Designing a nanobody against a cupin protein

The target is a cupin type-2 domain-containing protein, or possibly one domain of it. Its binding site combines helices, strands and loops, with hydrophobic side chains bordered by lysines, arginines and glutamates.

Target sequence: MSGKEPYASEDEFKKRVIHYPQVPLTELVPGSNSHLVFGERAMVSFLTMSANSYFPPHRHEAEQIMTVIEGYMDEIIEGKLYRVKKGDVIILPSNIEHGGRLREVDCKVIDIFIPPREDYREKYLKTLEKAKKGKN

Starting nanobody: QVQLQESGGGLVQAGGSLRLSCAASGSLFAQAVMGWYRQAPGKQRELVAAIIGRSSTYYANSVKGRFTISRDNAANTVYLQMNSLKPEDTAVYYCNVVNPEGPYSVDDYWGQGTQVTVSS

Backbone model:
């Protein structure tokens, strides 16, 4: 192709593309912080879980697909421990009880939720509200 | 600078309906948040409803089931349909947009406010 590639304008790019590291961090539980991105039928969480932290077992209607991108952890699924590491993908069906136990290293994961979680939407809005007040 | 144009307030009897609108100038970032806050006399301003990006909606518990937020992406306008209004809904309603240009820092912009008065 010639030098006339049909690149999007800045305005077109802005409407569709999110650079996730710049999305304000939302604390999901102590020691776990995420950049949250919301689509129409799904959401994505770019989560860092700190070493030695604990993500308490819980359940939610959304199906969760968790991909480990850095480090390792013990995922707790229906009371059993699964050692998961970089490259592992964990399928968590609707309403399955699950949690996480972090060992001596941080763990980074990408979570996809289908549909978007209402409780994370609320946490995200609270994060934005706090950041507004911090600008004074 | 994003500019917000609000309309739709007024006086209505309890049980009635009103529709607020807020148009934002320019193009909005994919995850910009548009929404409505309200402030009643003697109370702190509170978030009533918001839409994250195109379709992710939030409602305060006090308005769930009665209020609906929607967005016309072609006009960059959000609407707040307020049904089954109660005297407790009486407040100045403010349109707000957060991160209209992107997430680089959390910037927000406010409308001038529109009075909603619900008589018994």
């Amino acid at each position: 192709m010639s030098g006339k590639e049909p690149y999007a304008s800045e305005d077109e790019f802005k409407k569709r593309v999110i650079h996730y590291p710049q999305v304000p961090l939302t604390e999901l539980v102590p020691g776990s912080n995420s950049h949250l991105v919301f689509g129409e039928r799904a959401m994505v969480s770019f989560l860092t879980m700190s070493a030695n932290s604990y993500f308490p077992p819980h359940r939610h209607e959304a199906e969760q697909i968790m991909t480990v991108i850095e480090g390792y952890m013990d995922e707790i699924i229906e009371g059993k421990l699964y050692r998961v590491k970089k490259g592992d993908v964990i399928i968590l069906p609707s309403n399955i009880e699950h949690g996480g136990r972090l060992r001596e290293v941080d763990c980074k994961v990408i979570d996809i939720f289908i549909p978007p979680r209402e409780d994370y939407r609320e946490k995200y809005l609270k994060t934005l509200e706090k950041a507004k007040k911090g600008k004074n | 600078q994003v500019q917000l144009q609000e309309s739709g307030g007024g006086l209505v009897q309890a049980g009635g309906s009103l529709r607020l609108s807020c148009a934002a100038s320019g193009s909005l970032f994919a995850q910009a948040v548009m929404g409505w806050y309200r402030q009643a006399p003697g109370k702190q301003r509170e978030l009533v409803a918001a839409i994250i990006g195109r379709s992710s909606t939030y409602y305060a518990n006090s308005v769930k089931g009665r209020f609906t937020i929607s967005r016309d992406n072609a006009a960059n306008t959000v609407y707040l349909q307020m049904n089954s209004l109660k005297p407790e809904d009486t407040a100045v309603y403010y349109c707000n947009v957060v991160n209209p240009e992107g997430p680089y820092s959390v910037d927000d912009y406010w409308g001038q406010g529109t009075q909603v008065t619900v008589s018994s």

Numbering runs sequentially along each chain, without an antibody scheme. All structures and changes in binding described here come from computation, not experiment. Each variant is made from, and compared with, the best design so far, called the incumbent. Mutations are always in the nanobody.

1. Problem: What happens on mutating Ala30 to Glu in CDR1 and Tyr58 to Lys in CDR2? Solution: Predicted affinity falls sharply. Ala30 originally nestles against target Lys15, Arg16 and Ile18, while Tyr58 covers target Glu122 and Leu125. Charges may suit these partly hydrophobic spots poorly, but the variant cannot be reliably placed.

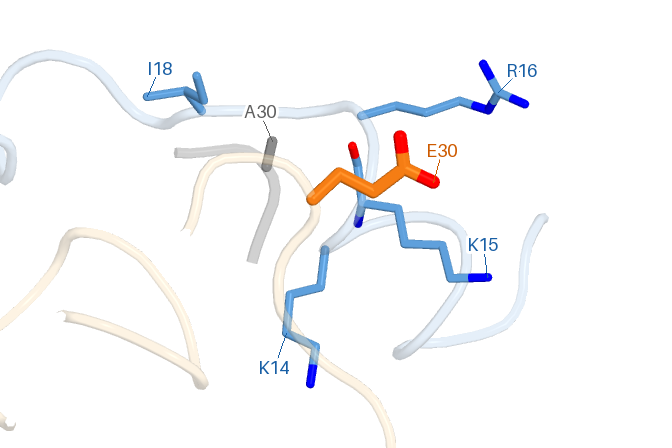
Ala30 to Glu, overlaid on the earlier pose, with the old side chain gray, the new orange, and target Lys14, Lys15, Arg16 and Ile18 blue. Throughout, dashed lines are the polar contacts of just the one model drawn; a bond that most other predictions lack is treated as absent in the text.

2. Problem: How do Ile52 to Asn in CDR2 and Asn96 to Phe in CDR3 fare? Solution: They are predicted to be strongly deleterious. No dependable pose emerges. Asparagine probably cannot replace isoleucine's packing among target Phe38, Arg121, Tyr124 and Leu125, and phenylalanine cannot reproduce Asn96's hydrogen bond to target Lys132.

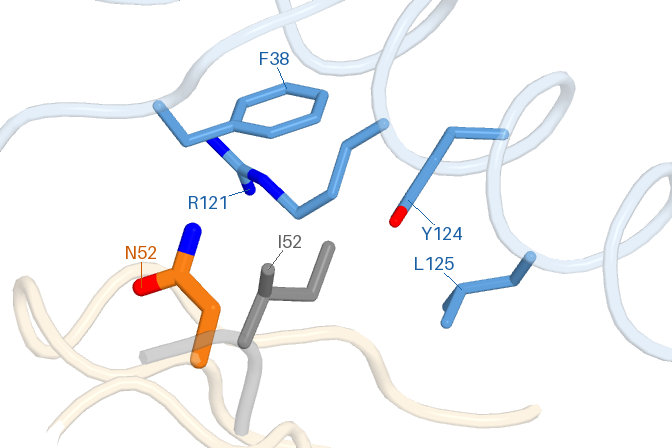
Ile52 to Asn, overlaid on the earlier pose, with target Phe38, Arg121, Tyr124 and Leu125.

3. Problem: What about Ile52 to Thr with Tyr58 to Glu? Solution: Predicted affinity falls steeply. The pose is again uncertain. Both original residues touch target Leu125, so smaller, more polar replacements plausibly leave it poorly covered.

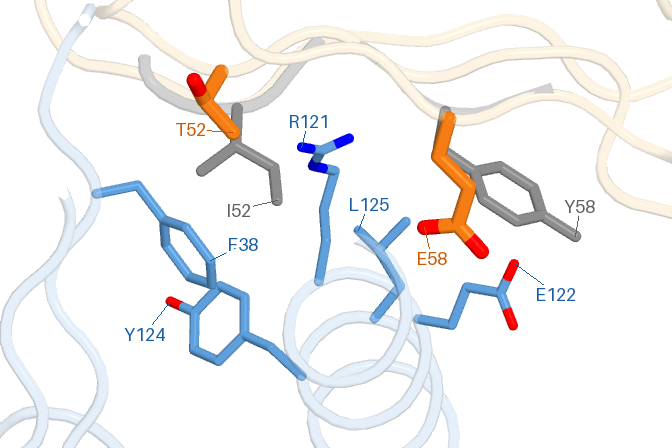
Ile52 to Thr and Tyr58 to Glu, overlaid on the earlier pose, near target Phe38, Glu122 and Leu125.

4. Problem: What follows from Phe29 to Ser in CDR1 and Pro103 to Ala in CDR3? Solution: Predicted affinity rises, and both carry forward. Ser29 gives up packing against target Lys14 and Ile18, but Ala103 gains packing and a backbone hydrogen bond with target Leu25. Nanobody Pro100 and Gly102 also engage target Pro24 and Gln22, suggesting that a better seated CDR3 outweighs the loss.

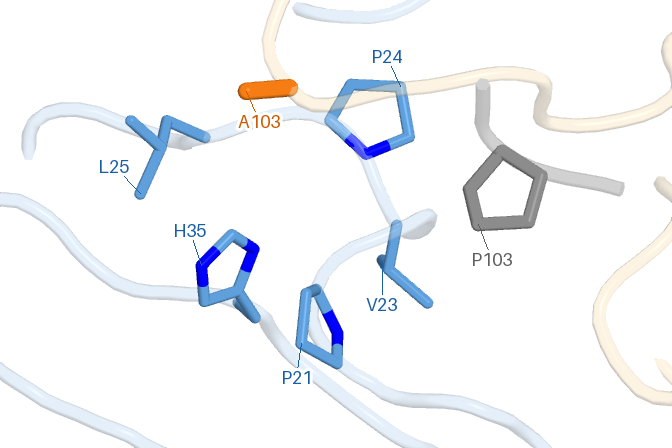
Pro103 to Ala near target Pro24 and Leu25, with the old binder overlaid on the new pose.

5. Problem: What do Val33 to Asp in CDR1 and Ser105 to Arg in CDR3 do? Solution: Predicted affinity falls greatly. Val33 contacts target Leu125 and Leu128, whereas aspartate keeps only Leu128. Position 105 stays peripheral, making charge beside these leucines the likelier cause.

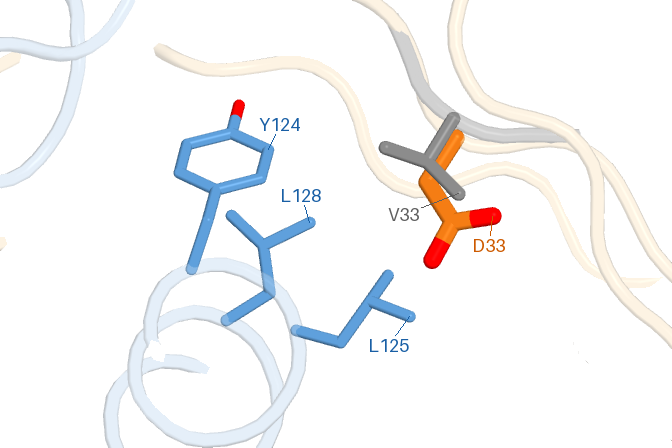
Val33 to Asp beside target Tyr124, Leu125 and Leu128.

6. Problem: How do Ser55 to Arg in CDR2 and Asp108 to Tyr in CDR3 compare? Solution: The pair is predicted to be highly deleterious. Position 55 still rests against target Glu40. Tyr108 keeps contact with target Lys132 but loses aspartate's salt bridge, which may account for the drop.

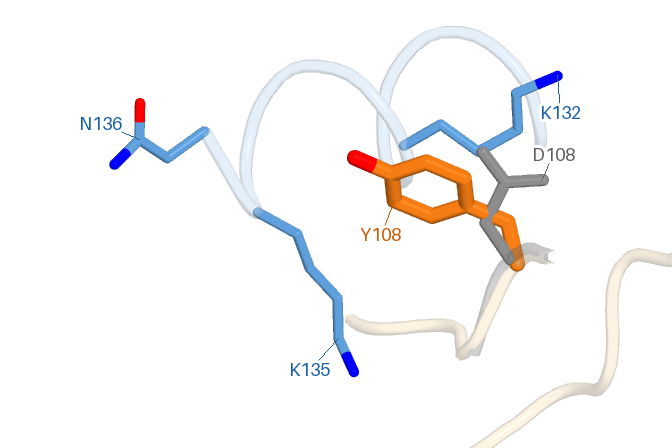
Asp108 to Tyr with target Lys132, Lys135 and Asn136.

7. Problem: What if CDR1 takes Leu28 to Gln and Ala30 to Glu? Solution: Predicted affinity falls sharply. Position 28 remains marginal, but Glu30 loses alanine's backbone hydrogen bond to target Lys14 and its packing with Arg16 and Ile18. Both Glu30 variants fare badly, suggesting that this spot needs a small residue.

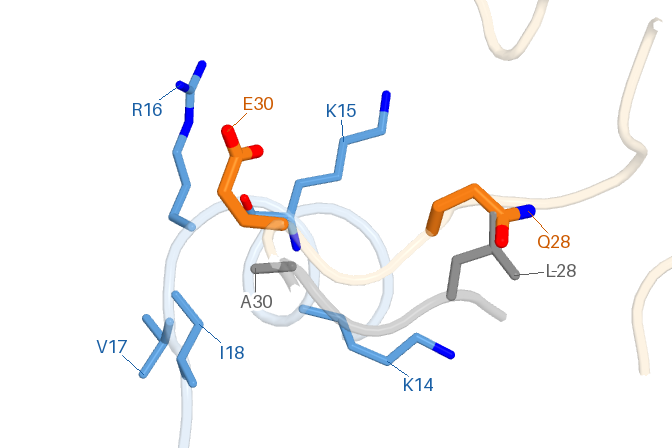
Ala30 to Glu and Leu28 to Gln along target Lys14 through Ile18.

8. Problem: What comes of Leu28 to Gly, Gln31 to Tyr and Val106 to Met? Solution: A large fall in affinity is predicted. In CDR1, Tyr31 trades glutamine's hydrogen bond to the target Phe38 backbone for bonds to His19 and Gln22. In CDR3, Met106 adds contact with target Leu128. These gains apparently cannot offset the lost glutamine or the flexibility of Gly28.

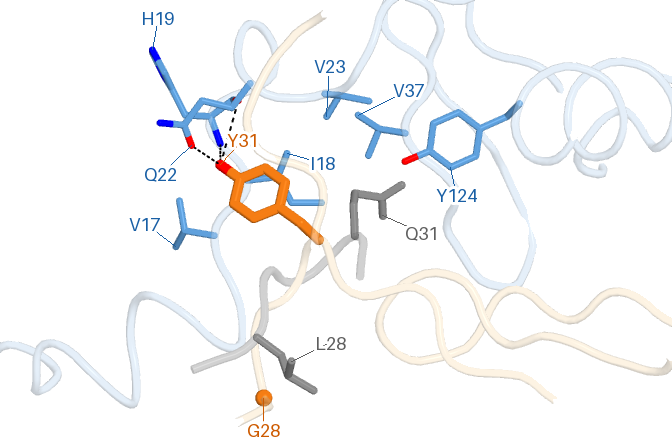
Gln31 to Tyr and Leu28 to Gly with target Ile18, His19, Gln22 and Val37.

9. Problem: How does CDR3 respond to Ala103 to Pro and Ser105 to Glu? Solution: The pair is predicted to be neutral, and the incumbent stays. Proline preserves alanine's packing and backbone bond with target Leu25, while position 105 still only grazes the target.

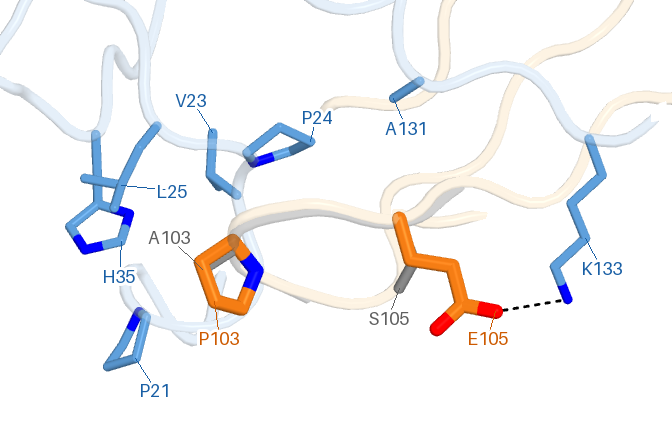
Ala103 to Pro and Ser105 to Glu with target Pro24, Leu25 and Ala131.

10. Problem: What about Asn96 to Arg and Tyr104 to Phe, also in CDR3? Solution: Predicted affinity falls. Arg96 exchanges a hydrogen bond to target Lys132 for a salt bridge with Glu129, but approaches the positive target Lys133. Phe104 retains contact with target Leu25, so repulsion and lost hydrogen bonding are plausible causes.

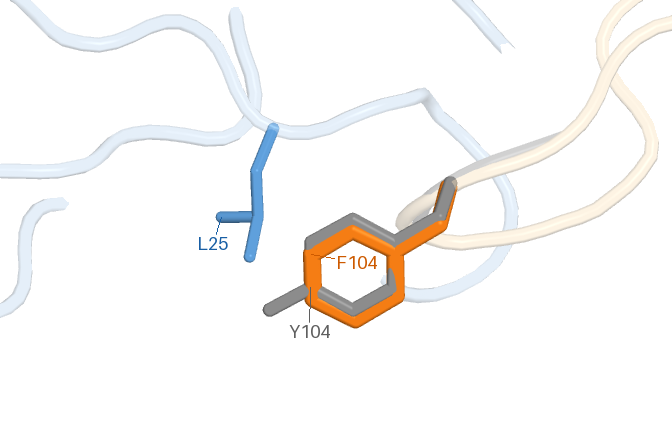
Tyr104 to Phe beside target Leu25.

11. Problem: What results from Leu28 to Glu, Val98 to Thr and Glu101 to Ala? Solution: The trio is predicted to be beneficial and joins the incumbent. In CDR3, Val98 only brushes target Lys132, whereas the similarly sized threonine packs against it and adds a hydrogen bond. Ala101 gains a backbone bond with target Gln22, and Glu28 may complement nearby target Lys14 and Lys15. No single mutation can take the credit.

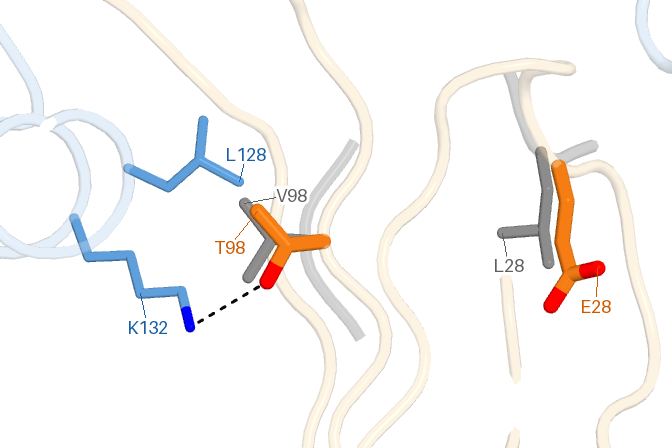
Val98 to Thr and Leu28 to Glu, with target Leu128 and Lys132.

12. Problem: How do Ser56 to Trp in CDR2 and Val106 to Gln fare? Solution: Predicted affinity falls steeply. Trp56 replaces a hydrogen bond to target Arg121 with bulky packing, and Gln106 loses valine's hold on target Ala131 and Lys132. The pose shifts, and nanobody Ile52 separates from target Phe38 and Arg121, perhaps through crowding.

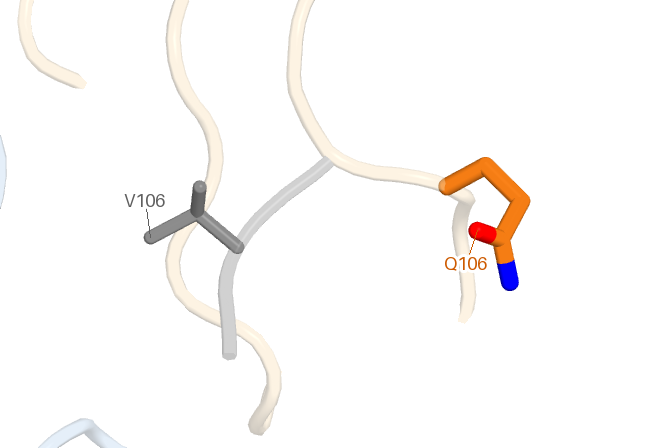
Val106 to Gln, with the old binder overlaid on the new pose and no target residue close enough to draw.

13. Problem: What do Val33 to Leu and Tyr104 to Val do? Solution: They are predicted to be deleterious. Leu33 loses target Leu125, and Val104 loses the ring's contact with target Leu25. Shape seems to matter as well as hydrophobicity.

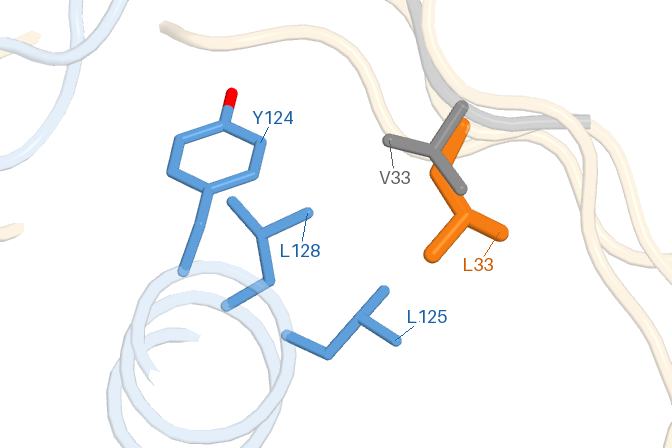
Val33 to Leu beside target Tyr124, Leu125 and Leu128.

14. Problem: What follows from Glu28 to Asp, Thr98 to Val and Asp108 to Leu? Solution: Predicted affinity falls. Position 28 changes little, but Val98 loses the hydrogen bond to target Lys132, and Leu108 loses the salt bridge now made with target Lys135. These lysines appear to prefer polar partners.

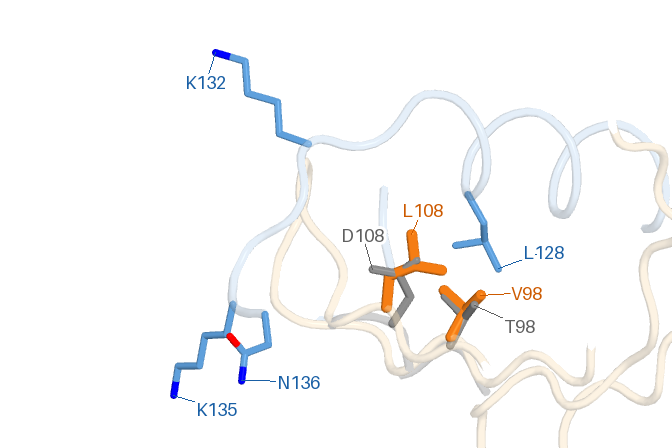
Thr98 to Val and Asp108 to Leu with target Leu128, Lys132 and Lys135.

15. Problem: What if Ser55 to Arg accompanies Gly102 to Pro? Solution: The effect is predicted to be strongly deleterious. Arg55 gains a salt bridge with target Glu40, yet CDR3 loses backbone bonds to target Gln22 and Leu25. Proline, rigid and lacking an amide hydrogen, may disrupt a loop shape that glycine allows, although Arg55 could also contribute.

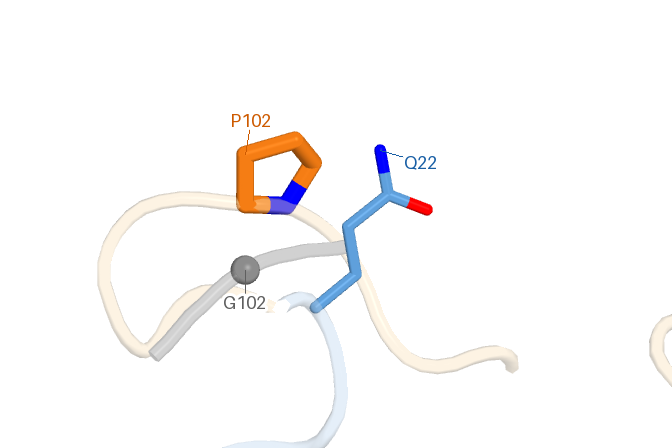
Gly102 to Pro beside target Gln22.

16. Problem: What happens with Ser29 to Phe and Ala103 to Pro? Solution: Predicted affinity rises, and both reversions are kept. Phe29 regains packing against target Lys14, Pro103 preserves the contacts with target Leu25, and nanobody Gln31 recovers a hydrogen bond to target Tyr124. The design now seems to combine good CDR1 packing with a well seated CDR3.

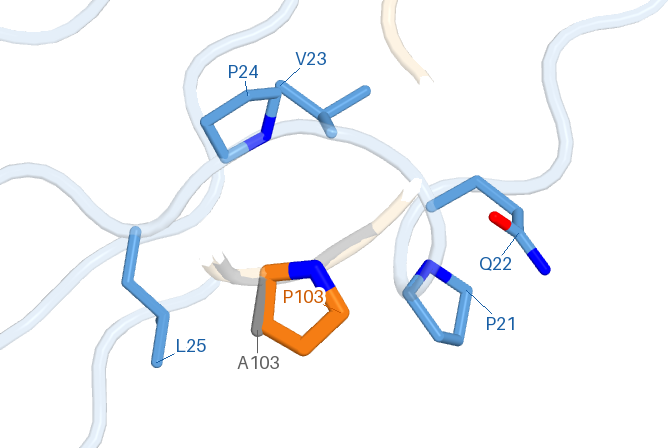
Ala103 to Pro along target Pro21 through Leu25.

17. Problem: How do Val33 to Ala and Ser56 to Leu compare? Solution: Predicted affinity falls. Alanine scarcely reaches target Leu125 and Leu128, probably leaving a gap. Leu56 touches target Phe38 but loses serine's hydrogen bond to Arg121, while nanobody Ile52 loses its own Phe38 contact.

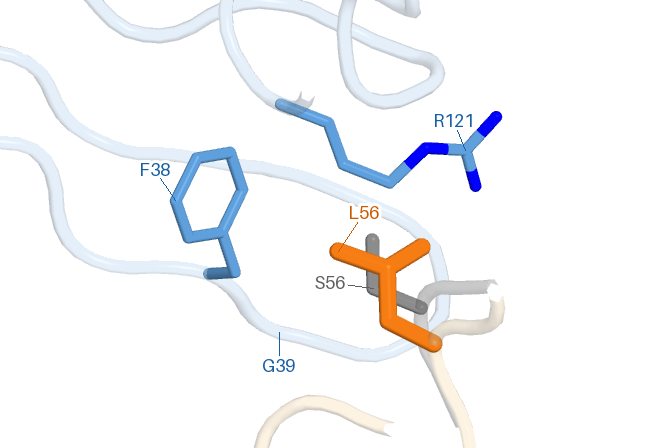
Ser56 to Leu with target Phe38, Gly39 and Arg121.

18. Problem: What comes of Gln31 to Trp and Val106 to Ser? Solution: They are predicted to be highly deleterious. Tryptophan loses glutamine's hydrogen bonds to target Tyr124 and the backbone of Leu36 and Phe38. Ser106 gives up valine's packing against target Ala131 and Lys132. Either loss could explain the result.

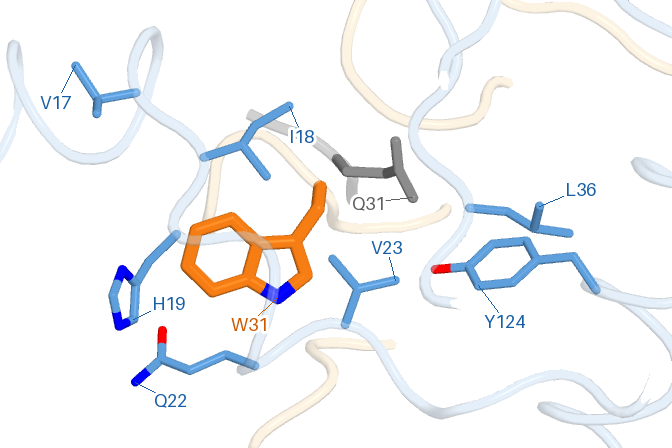
Gln31 to Trp with target Ile18, Gln22, Leu36 and Tyr124.

The best design is variant 16, whose predicted affinity is far above that of the start and whose interface is modelled with confidence. Its net mutations are Leu28 to Glu, Val98 to Thr and Glu101 to Ala.

Final nanobody: QVQLQESGGGLVQAGGSLRLSCAASGSEFAQAVMGWYRQAPGKQRELVAAIIGRSSTYYANSVKGRFTISRDNAANTVYLQMNSLKPEDTAVYYCNVTNPAGPYSVDDYWGQGTQVTVSS

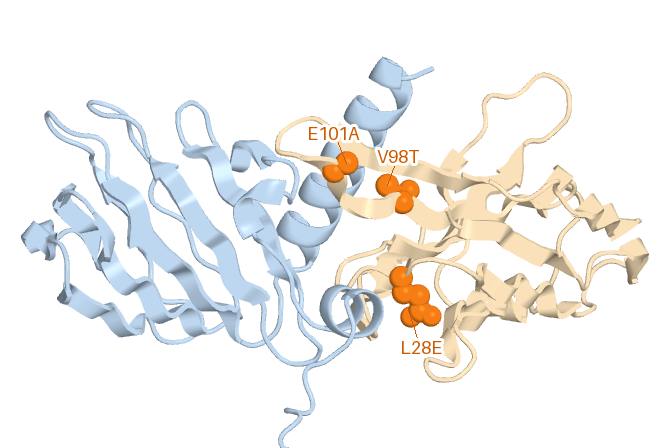
The final complex, with the target pale blue, the nanobody pale orange and side chains that differ from the start as orange spheres.

Because every variant combines mutations, preferences at single positions are inferences. The predictions favor fitted hydrophobic side chains at nanobody Val33, Ile52 and Tyr58 around target Leu125. In CDR1 they favor aromatic Phe29, small Ala30 and a Gln31 amide that bonds to the target backbone, and in CDR2 a small, polar Ser56 beside target Arg121.

In CDR3, they favor flexible Gly102 followed by Pro103 and aromatic Tyr104 along the target loop from Gln22 to Leu25, with Val106 against target Ala131. Target Lys132 and Lys135 are best met by polar or acidic partners, here nanobody Tyr37, Asn96, Thr98 and Asp108. The predictions argue against charges on the hydrophobic patch, bulky replacements at nanobody positions 30, 31 and 56, arginine at 96 and proline at 102.